# Shaping a minibinder against an mRNA interferase from Bacillota

The binder covered a patch of this mRNA interferase where short stretches of strand meet neighbouring loops. The surface mixes aliphatic side chains with asparagines and exposed backbone, and has an arginine in one loop. Every structure and outcome described here is a computer prediction of that interface, and none was measured in a laboratory.

Target sequence: MVLERPKTNNQPIKVHNNIRRGSIWVADISGVEGSIQGGSNRPVVVLQNEIGNRFAPTVIIAPLSSSTTKRKLPTHVEIPTNNGVLRESIVLLEQVRVIDQWCLINEVTQLSDEIMIQVDKALAISVGLGYLFNK

Starting binder, 68 residues: GDEADLRRALRLARRIVTAFAESGVVDDPEIMRRGARQNLEQNFPELSRRNRRRLERALRRMVREALQ

Modelled complex:
Amino acid sequence: MVLERPKTNNQPIKVHNNIRRGSIWVADISGVEGSIQGGSNRPVVVLQNEIGNRFAPTVIIAPLSSSTTKRKLPTHVEIPTNNGVLRESIVLLEQVRVIDQWCLINEVTQLSDEIMIQVDKALAISVGLGYLFNK
Amino acid sequence: GDEADLRRALRLARRIVTAFAESGVVDDPEIMRRGARQNLEQNFPELSRRNRRRLERALRRMVREALQ
Repeated sequence: MVLERPKTNNQPIKVHNNIRRGSIWVADISGVEGSIQGGSNRPVVVLQNEIGNRFAPTVIIAPLSSSTTKRKLPTHVEIPTNNGVLRESIVLLEQVRVIDQWCLINEVTQLSDEIMIQVDKALAISVGLGYLFNK
Repeated sequence: GDEADLRRALRLARRIVTAFAESGVVDDPEIMRRGARQNLEQNFPELSRRNRRRLERALRRMVREALQ
């Protein structure tokens, strides 16, 4: 079942049947304040499980930054450049949050399983579950 | 109707292309067109053949302009 919010003048038409964990989307995350990475056309990676992706009105994401500084935190994951798909980017797992699914504008690509292992570790660290990966 | 759907599709196409261009993560015009087309087809499956062609031409123009 796909949930839809009634259309408003500033909301895009939302019908997404391809939200999957590990996919990168451009999203409107402009409703945030302070130190949180925001913006109306920002890349994000989907972290939510597939039951949530299919049935929830919301989605759990982490934003990407175009910063080229060396990795500064264990919650940062570098995404290597890809042939014409992604510019050099860092996923900020310390900025994980929930947004409405209609904030997703369009899919860009899917991250590899290898990168998602690093994302999983960084997310676990961000929420205090890093010990699950110490073995 | 069909013409109102075309206008809505054109607005969505511009929103998607602008979002891709401003995001800084995509610069391949074929990836932009393919991603937008998939979304547009899902949202406007009943556009007439004529208006689908008009939409595709507009999409190609929007992507070219965004990448200049």

The binder's first helix lay across the target's Val26, Asn41, Ile105 and Asn106. The following loop reached target Pro43, Leu86 and Arg87, and the second helix ran past target Val85 and Asn106. Each variant was built on the best design so far and compared with it. All substitutions are in the binder.

## 1. R15V, V25R, I31R

With R15V, V25R and I31R, the design ranked far worse, and no reliable binding pose emerged. Binder Arg15 had hydrogen-bonded to target Asn41 and the Ser40 backbone, which a valine side chain cannot do. Binder Val25 had rested on target Pro43 and Leu86, and binder Ile31 on target Val85, greasy sites that probably suit arginine poorly. Any of these substitutions could have been responsible.

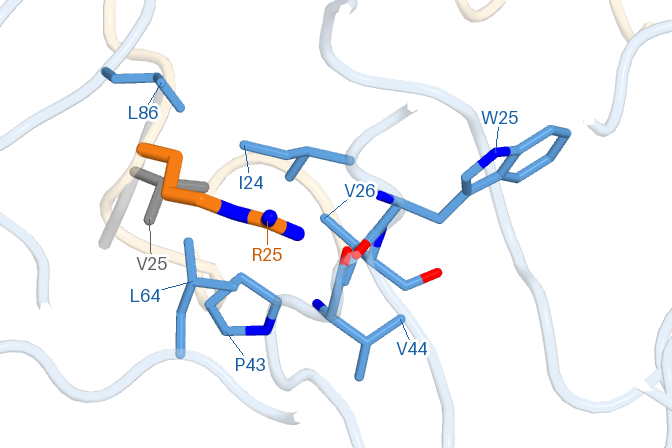
V25R laid onto the earlier pose near target Pro43 and Leu86, with the old side chain gray, the new one orange and target residues blue. In every panel, a dashed line is a polar contact in that particular model; the discussion ignores those that don't recur across predictions.

## 2. L12T, A19H, V26F

L12T, A19H and V26F together were predicted to impair binding severely, leaving the binder's placement uncertain. Binder Leu12 had no consistent target contact, but Ala19 had sat against target Val26, Asn41 and Ile105, and the binder's own Val26 against target Val108. Rings at these two contact positions may have been too bulky.

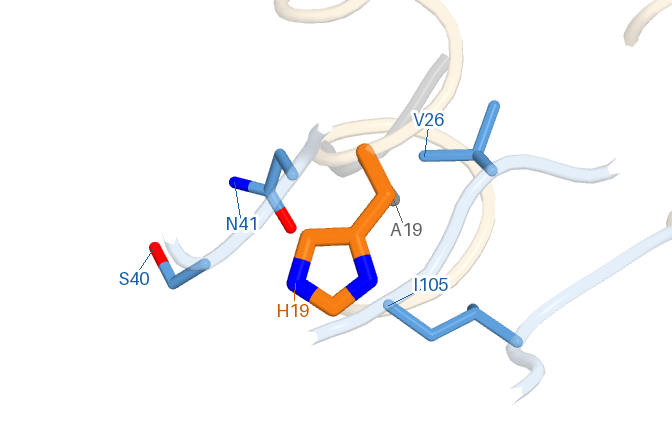
A19H laid onto the earlier pose beside target Val26, Asn41 and Ile105.

## 3. E22M

E22M left the ranking essentially unchanged and was not kept. Binder Glu22 had both leaned on target Asn41 and hydrogen-bonded to it, whereas methionine only leaned on it. Binder Ala19 also lost its contact with that asparagine. The glutamate's hydrogen bond therefore seemed dispensable.

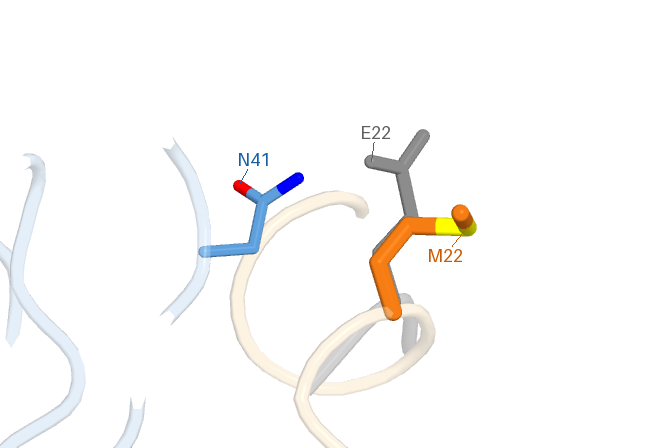
E22M beside target Asn41.

## 4. A19F

A19F on its own ranked far worse, with no dependable pose. The binder's alanine had fitted its methyl group among target Val26, Asn41 and Ile105. Phenylalanine is hydrophobic too, so the likely problem was size: a ring here would hold the first helix away from the target.

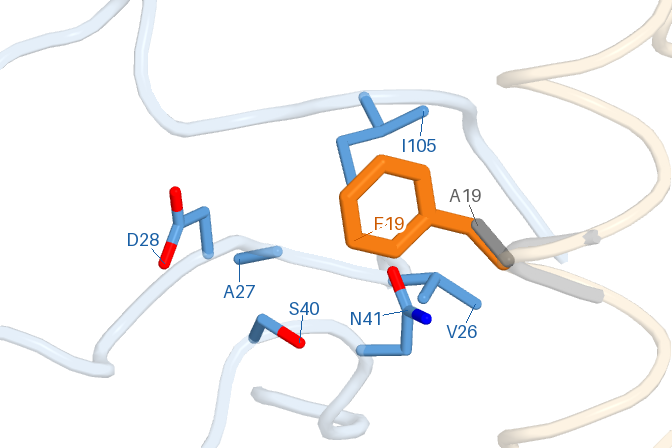
A19F laid onto the earlier pose among target Val26, Ser40, Asn41 and Ile105.

## 5. L12F, G24A, N43R

The variant carrying L12F, G24A and N43R ranked worse. Binder position 12 still made no regular target contact, and position 24 still only brushed target Arg87. Binder Arg43 grazed target Val15 and His16 where the asparagine had grazed Lys14, and binder Gln42 gained contact with target His16. These peripheral changes did not explain the decline.

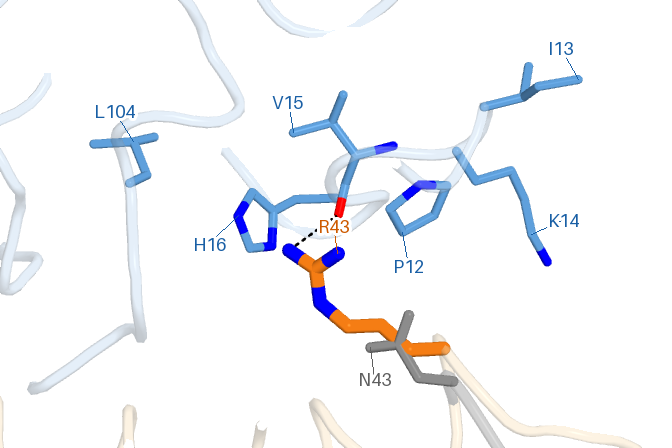
N43R near target Lys14, Val15 and His16.

## 6. I31F, A36P

Predicted binding weakened with I31F and A36P. Binder Phe31 kept the contact with target Val85 and extended to Val108, while binder Phe20 lost its own contact with that residue. Binder Pro36, like the alanine, scarcely met target Asn106. The new ring may simply have displaced its neighbour, or proline, which lacks a backbone NH, may have strained the second helix.

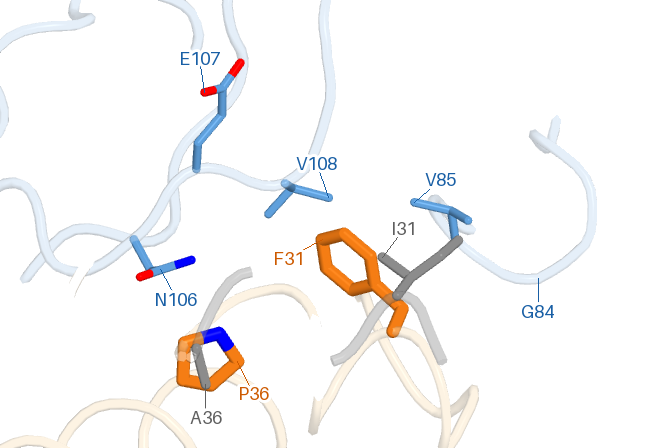
I31F and A36P near target Val85, Asn106 and Val108.

## 7. R15Q, F20L, N43F

Combining R15Q, F20L and N43F gave a far worse ranking and no trustworthy pose. Binder Arg15 had bonded to target Ser40 and Asn41, and Phe20 had covered target Val26, Asn106, Glu107 and Val108. Binder Asn43 had been marginal to the interface. Glutamine may have been too short to replace the arginine, but the substitutions' effects could not be separated.

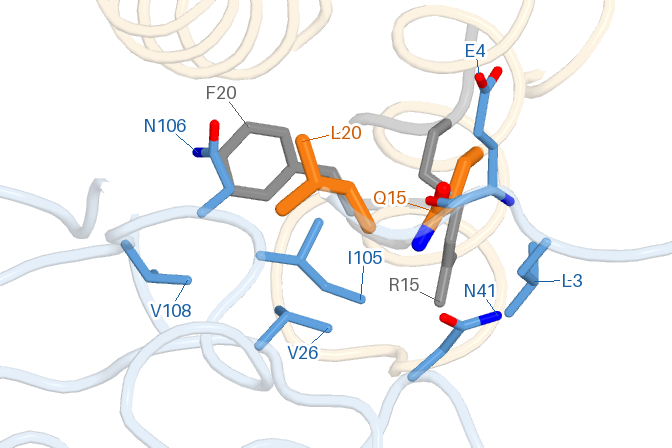
F20L and R15Q with target Val26, Asn41, Ile105, Asn106 and Val108.

## 8. V26Y, Q38H

A large drop in rank followed V26Y and Q38H, and the binder could not be placed with confidence. Binder Val26 had rested on target Val108, while Gln38 had only skimmed target Asn18. As in variant 2, an aromatic ring had replaced the compact valine, suggesting limited room under the loop, although neither variant tested that alone.

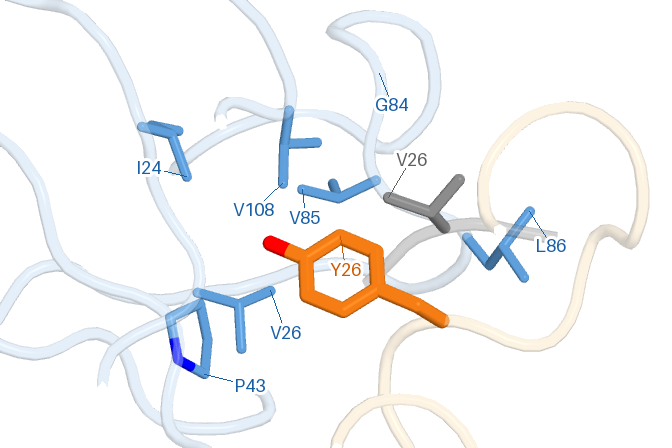
V26Y near target Pro43, Val85, Leu86 and Val108.

## 9. R33A

R33A ranked better and became the best design so far. Neither arginine nor alanine at this second-helix position touched the target consistently, so the gains appeared elsewhere. Binder Val25 reached target Val108, Asp27 formed a backbone-to-backbone hydrogen bond with target Gly84, and Asn39 settled against target Asn106. Alanine favors helices and may have steadied this part of the binder.

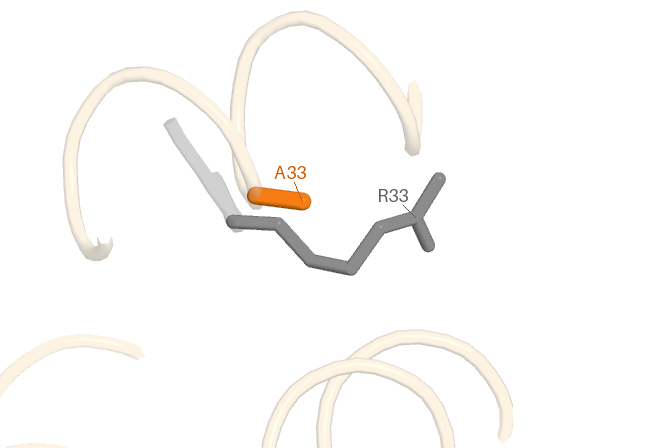
R33A, with no target residue close enough to be drawn.

## 10. G1N, G35L

Adding G1N and G35L was predicted to improve binding, and both were carried forward. Binder residue 1 stayed clear of the interface. Binder Leu35 preserved the glycine's backbone hydrogen bond to target Asn106 and added a side chain against Val108, which binder Phe20 ceased to contact. Binder Arg15 gained a salt bridge to target Asp28, and Ser23 met target Arg42. Filling the space beside Val108 was a plausible benefit, though G35L was not tested alone.

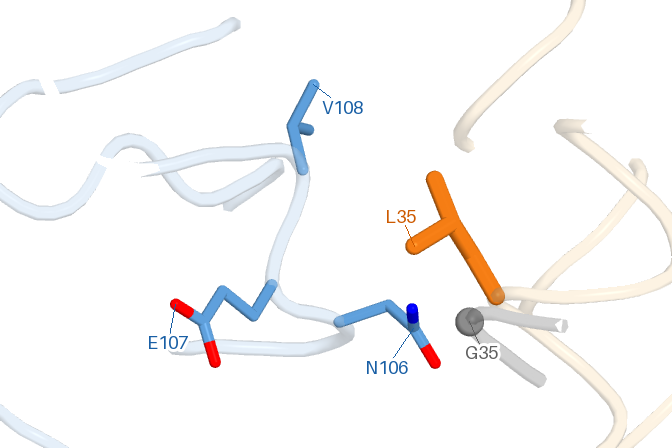
G35L beside target Asn106, Glu107 and Val108.

## 11. V25E, D28K, I31N

V25E, D28K and I31N ranked far worse, without a convincing pose. Binder Val25 had nestled among target Pro43, Leu86 and Val108, its backbone bonded to that of Arg87. Binder Ile31 had covered target Gly84 and Val85, while Asp28 had only grazed Gly84. As in variant 1, polar groups at positions 25 and 31 probably matched these nonpolar surfaces badly.

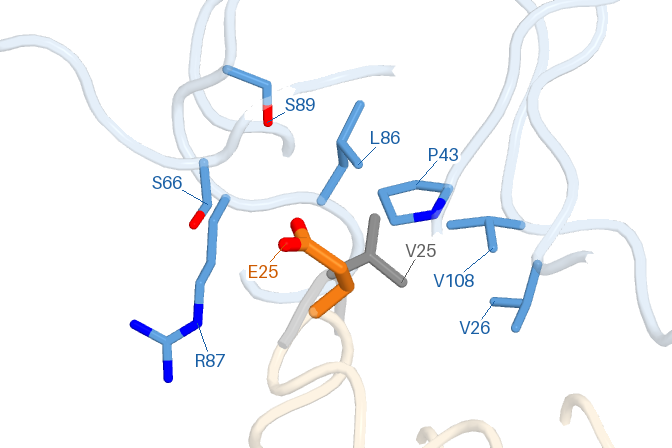
V25E near target Pro43, Leu86, Arg87 and Val108.

## 12. A19L, E22M, G24D

The set A19L, E22M and G24D sharply impaired predicted binding and left the pose unresolved. Binder Ala19 had lain against target Asn41 and Ile105, Glu22 had bonded to Asn41, and the Gly24 backbone to target Arg87. Since E22M had been neutral earlier, suspicion fell on crowding by leucine, or on losing a flexible glycine from the loop.

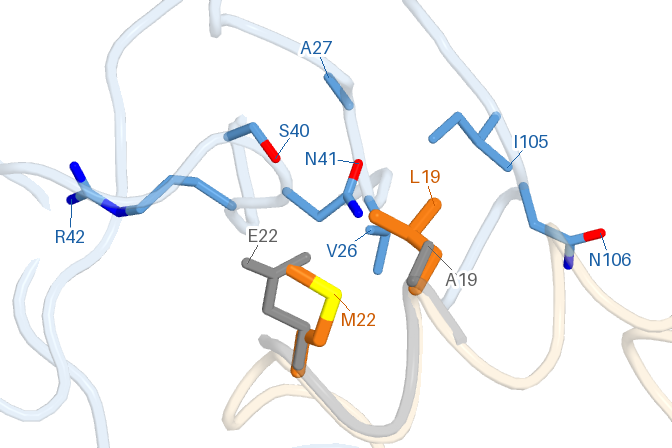
A19L and E22M laid onto the earlier pose near target Val26, Asn41 and Ile105.

## 13. F20A, I31T

The pair F20A and I31T ranked far worse. Binder Phe20 had pressed on target Val26 and Asn106, but alanine hardly reached Val26, and Thr31 lost the isoleucine's hold on target Gly84 and Val85. The binder shifted, gaining a backbone hydrogen bond between its Val25 and target Leu86 but losing the contacts with target Asp28 and Arg42. Together the substitutions probably removed too much hydrophobic surface.

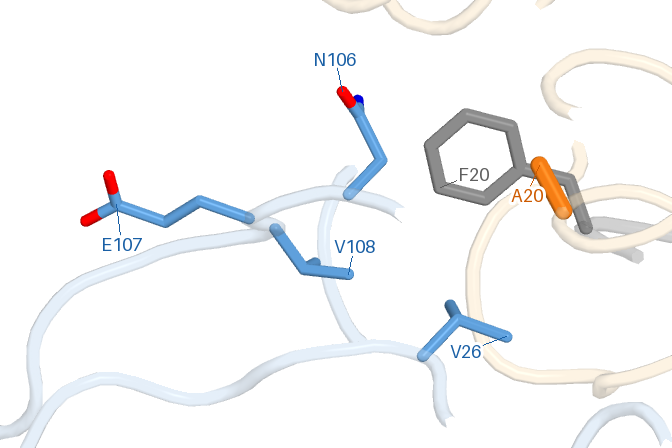
F20A with target Val26, Asn106, Glu107 and Val108.

## 14. I31V

I31V made no appreciable difference to the ranking, so isoleucine stayed. Binder Val31 still lay on target Val85, though no longer on Gly84, and binder Val25 lost contact with target Leu86. A smaller branched hydrophobe was apparently enough at this position.

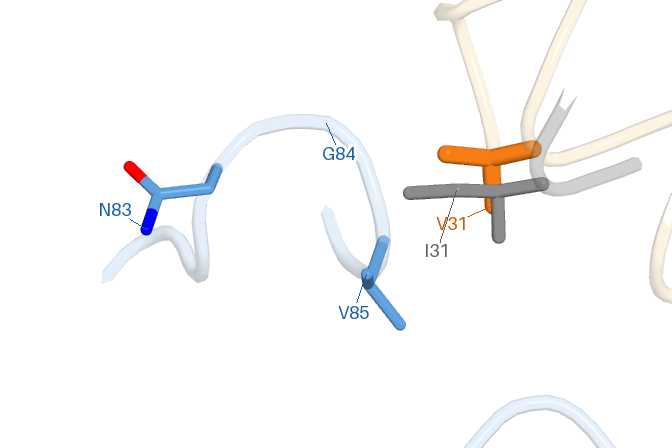
I31V beside target Asn83, Gly84 and Val85.

## 15. A19G, F20L

With A19G and F20L, the design ranked worse. Binder Gly19 gave up the alanine's snug contact with target Asn41 and Ile105, and Leu20 only skimmed target Val26, Asn106 and Val108. The contacts with target Asp28 and Arg42 disappeared, as did the packing of binder Asn39 on target Asn106. Glycine may have left a gap and loosened the helix, although it was not tested alone.

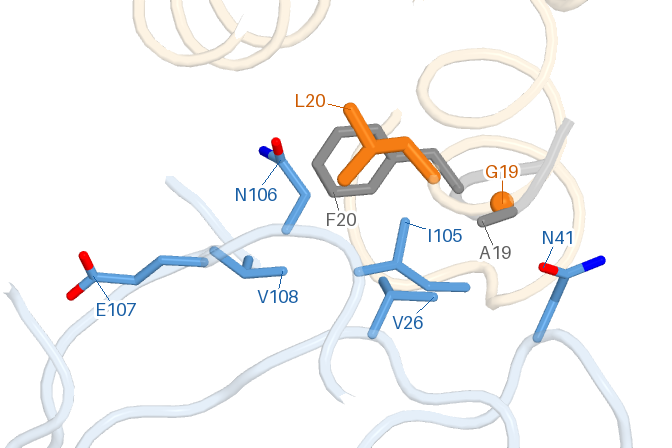
F20L and A19G near target Val26, Asn41, Ile105 and Asn106.

## 16. E22K, L35I, A36I

E22K, L35I and A36I were predicted to impair binding greatly. Binder Lys22 touched target Asn41 without hydrogen-bonding to it, and Ile36 made no lasting target contact. Binder Ile35 lost the backbone bond to target Asn106 and only grazed Val108, while Asn39 lost its bond to the target Ile105 backbone. Binder Phe20 regained target Val108, and Val25 traded target Leu86 for Val26. Adjacent isoleucines, which branch close to the backbone, may have unseated the second helix.

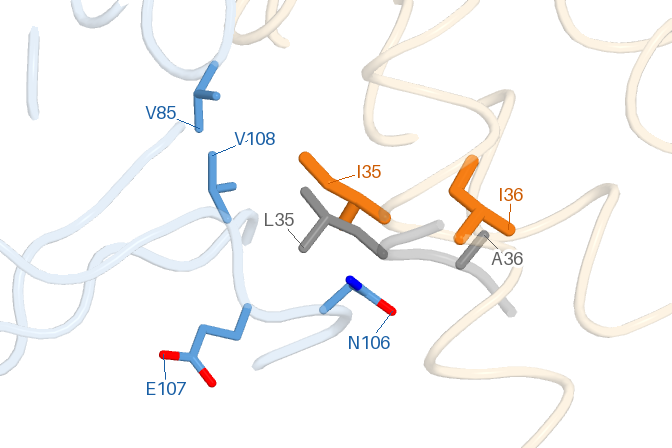
L35I and A36I near target Val85, Asn106, Glu107 and Val108.

## 17. F20L, I31V, L35N

The combination of F20L, I31V and L35N ranked better, and all three were kept. Binder Asn35 retained the backbone bond to target Asn106 and replaced leucine's packing with a hydrogen bond to the Val108 backbone. Binder Val31 covered target Gly84 and Val85, and binder Val26 gained contact with target Val108. Binder Leu20 touched the target only lightly, and the contacts with target Asp28 and Arg42 were lost.

The new hydrogen bond was an attractive explanation, since I31V alone had been neutral, but no variant isolated L35N. F20L had also appeared in variants 7 and 15, so leucine's value may have depended on the accompanying substitutions.

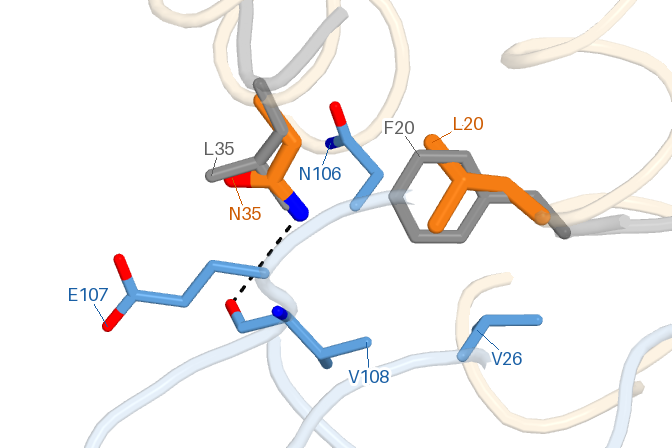
F20L and L35N with target Val26, Asn106, Glu107 and Val108.

## 18. A19Y, E22Y, A36N

Introducing A19Y, E22Y and A36N made the ranking far worse, and no credible pose remained. Binder Ala19 had fitted against target Asn41 and Ile105, Glu22 had bonded to Asn41, and Ala36 had brushed target Asn106. The result matched every other enlargement of position 19, so crowding there was the likeliest cause.

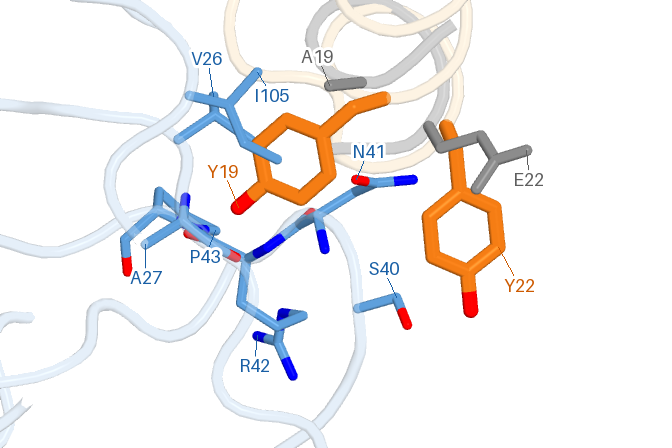
A19Y and E22Y laid onto the earlier pose near target Val26, Asn41 and Ile105.

## The final design

Variant 17 was the best overall. Relative to the start it carried G1N, F20L, I31V, R33A and G35N, and it ranked far better, with a confidently predicted interface.

Final sequence: NDEADLRRALRLARRIVTALAESGVVDDPEVMARNARQNLEQNFPELSRRNRRRLERALRRMVREALQ

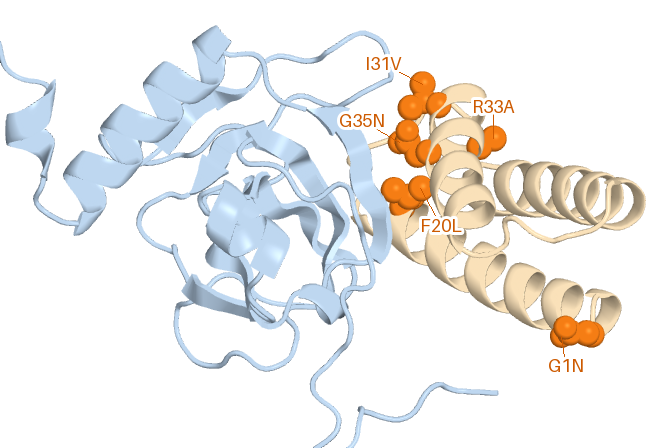
The final complex, with the target pale blue, the binder pale orange and side chains that differ from the start as orange spheres.

## What this target wants from a binder

On the first helix, the predictions favor alanine at binder position 19, against target Asn41 and Ile105, flanked by Ile16 on target Asn106 and Ser23 on target Val26. Binder position 20 appears to need a sizeable hydrophobe, phenylalanine or, in suitable company, leucine. Position 22 accepts glutamate or methionine against target Asn41.

Around the loop, they favor compact hydrophobes: binder Val25 on target Pro43 and Leu86, binder Val26 on target Val108, and valine or isoleucine at 31 on target Val85. Binder Asp27 supplies a salt bridge to target Arg87.

On the second helix, they favor asparagines at 35 and 39, hydrogen-bonding along the target strand from Ile105 to Val108, and alanine at the non-contacting position 33.

The clearest thing to avoid is bulk at binder position 19. The predictions also disfavor charged or polar residues at 25 and 31, aromatic rings at 26, and replacing Arg15 or Ala36, although those warnings rest on variants with several substitutions at once.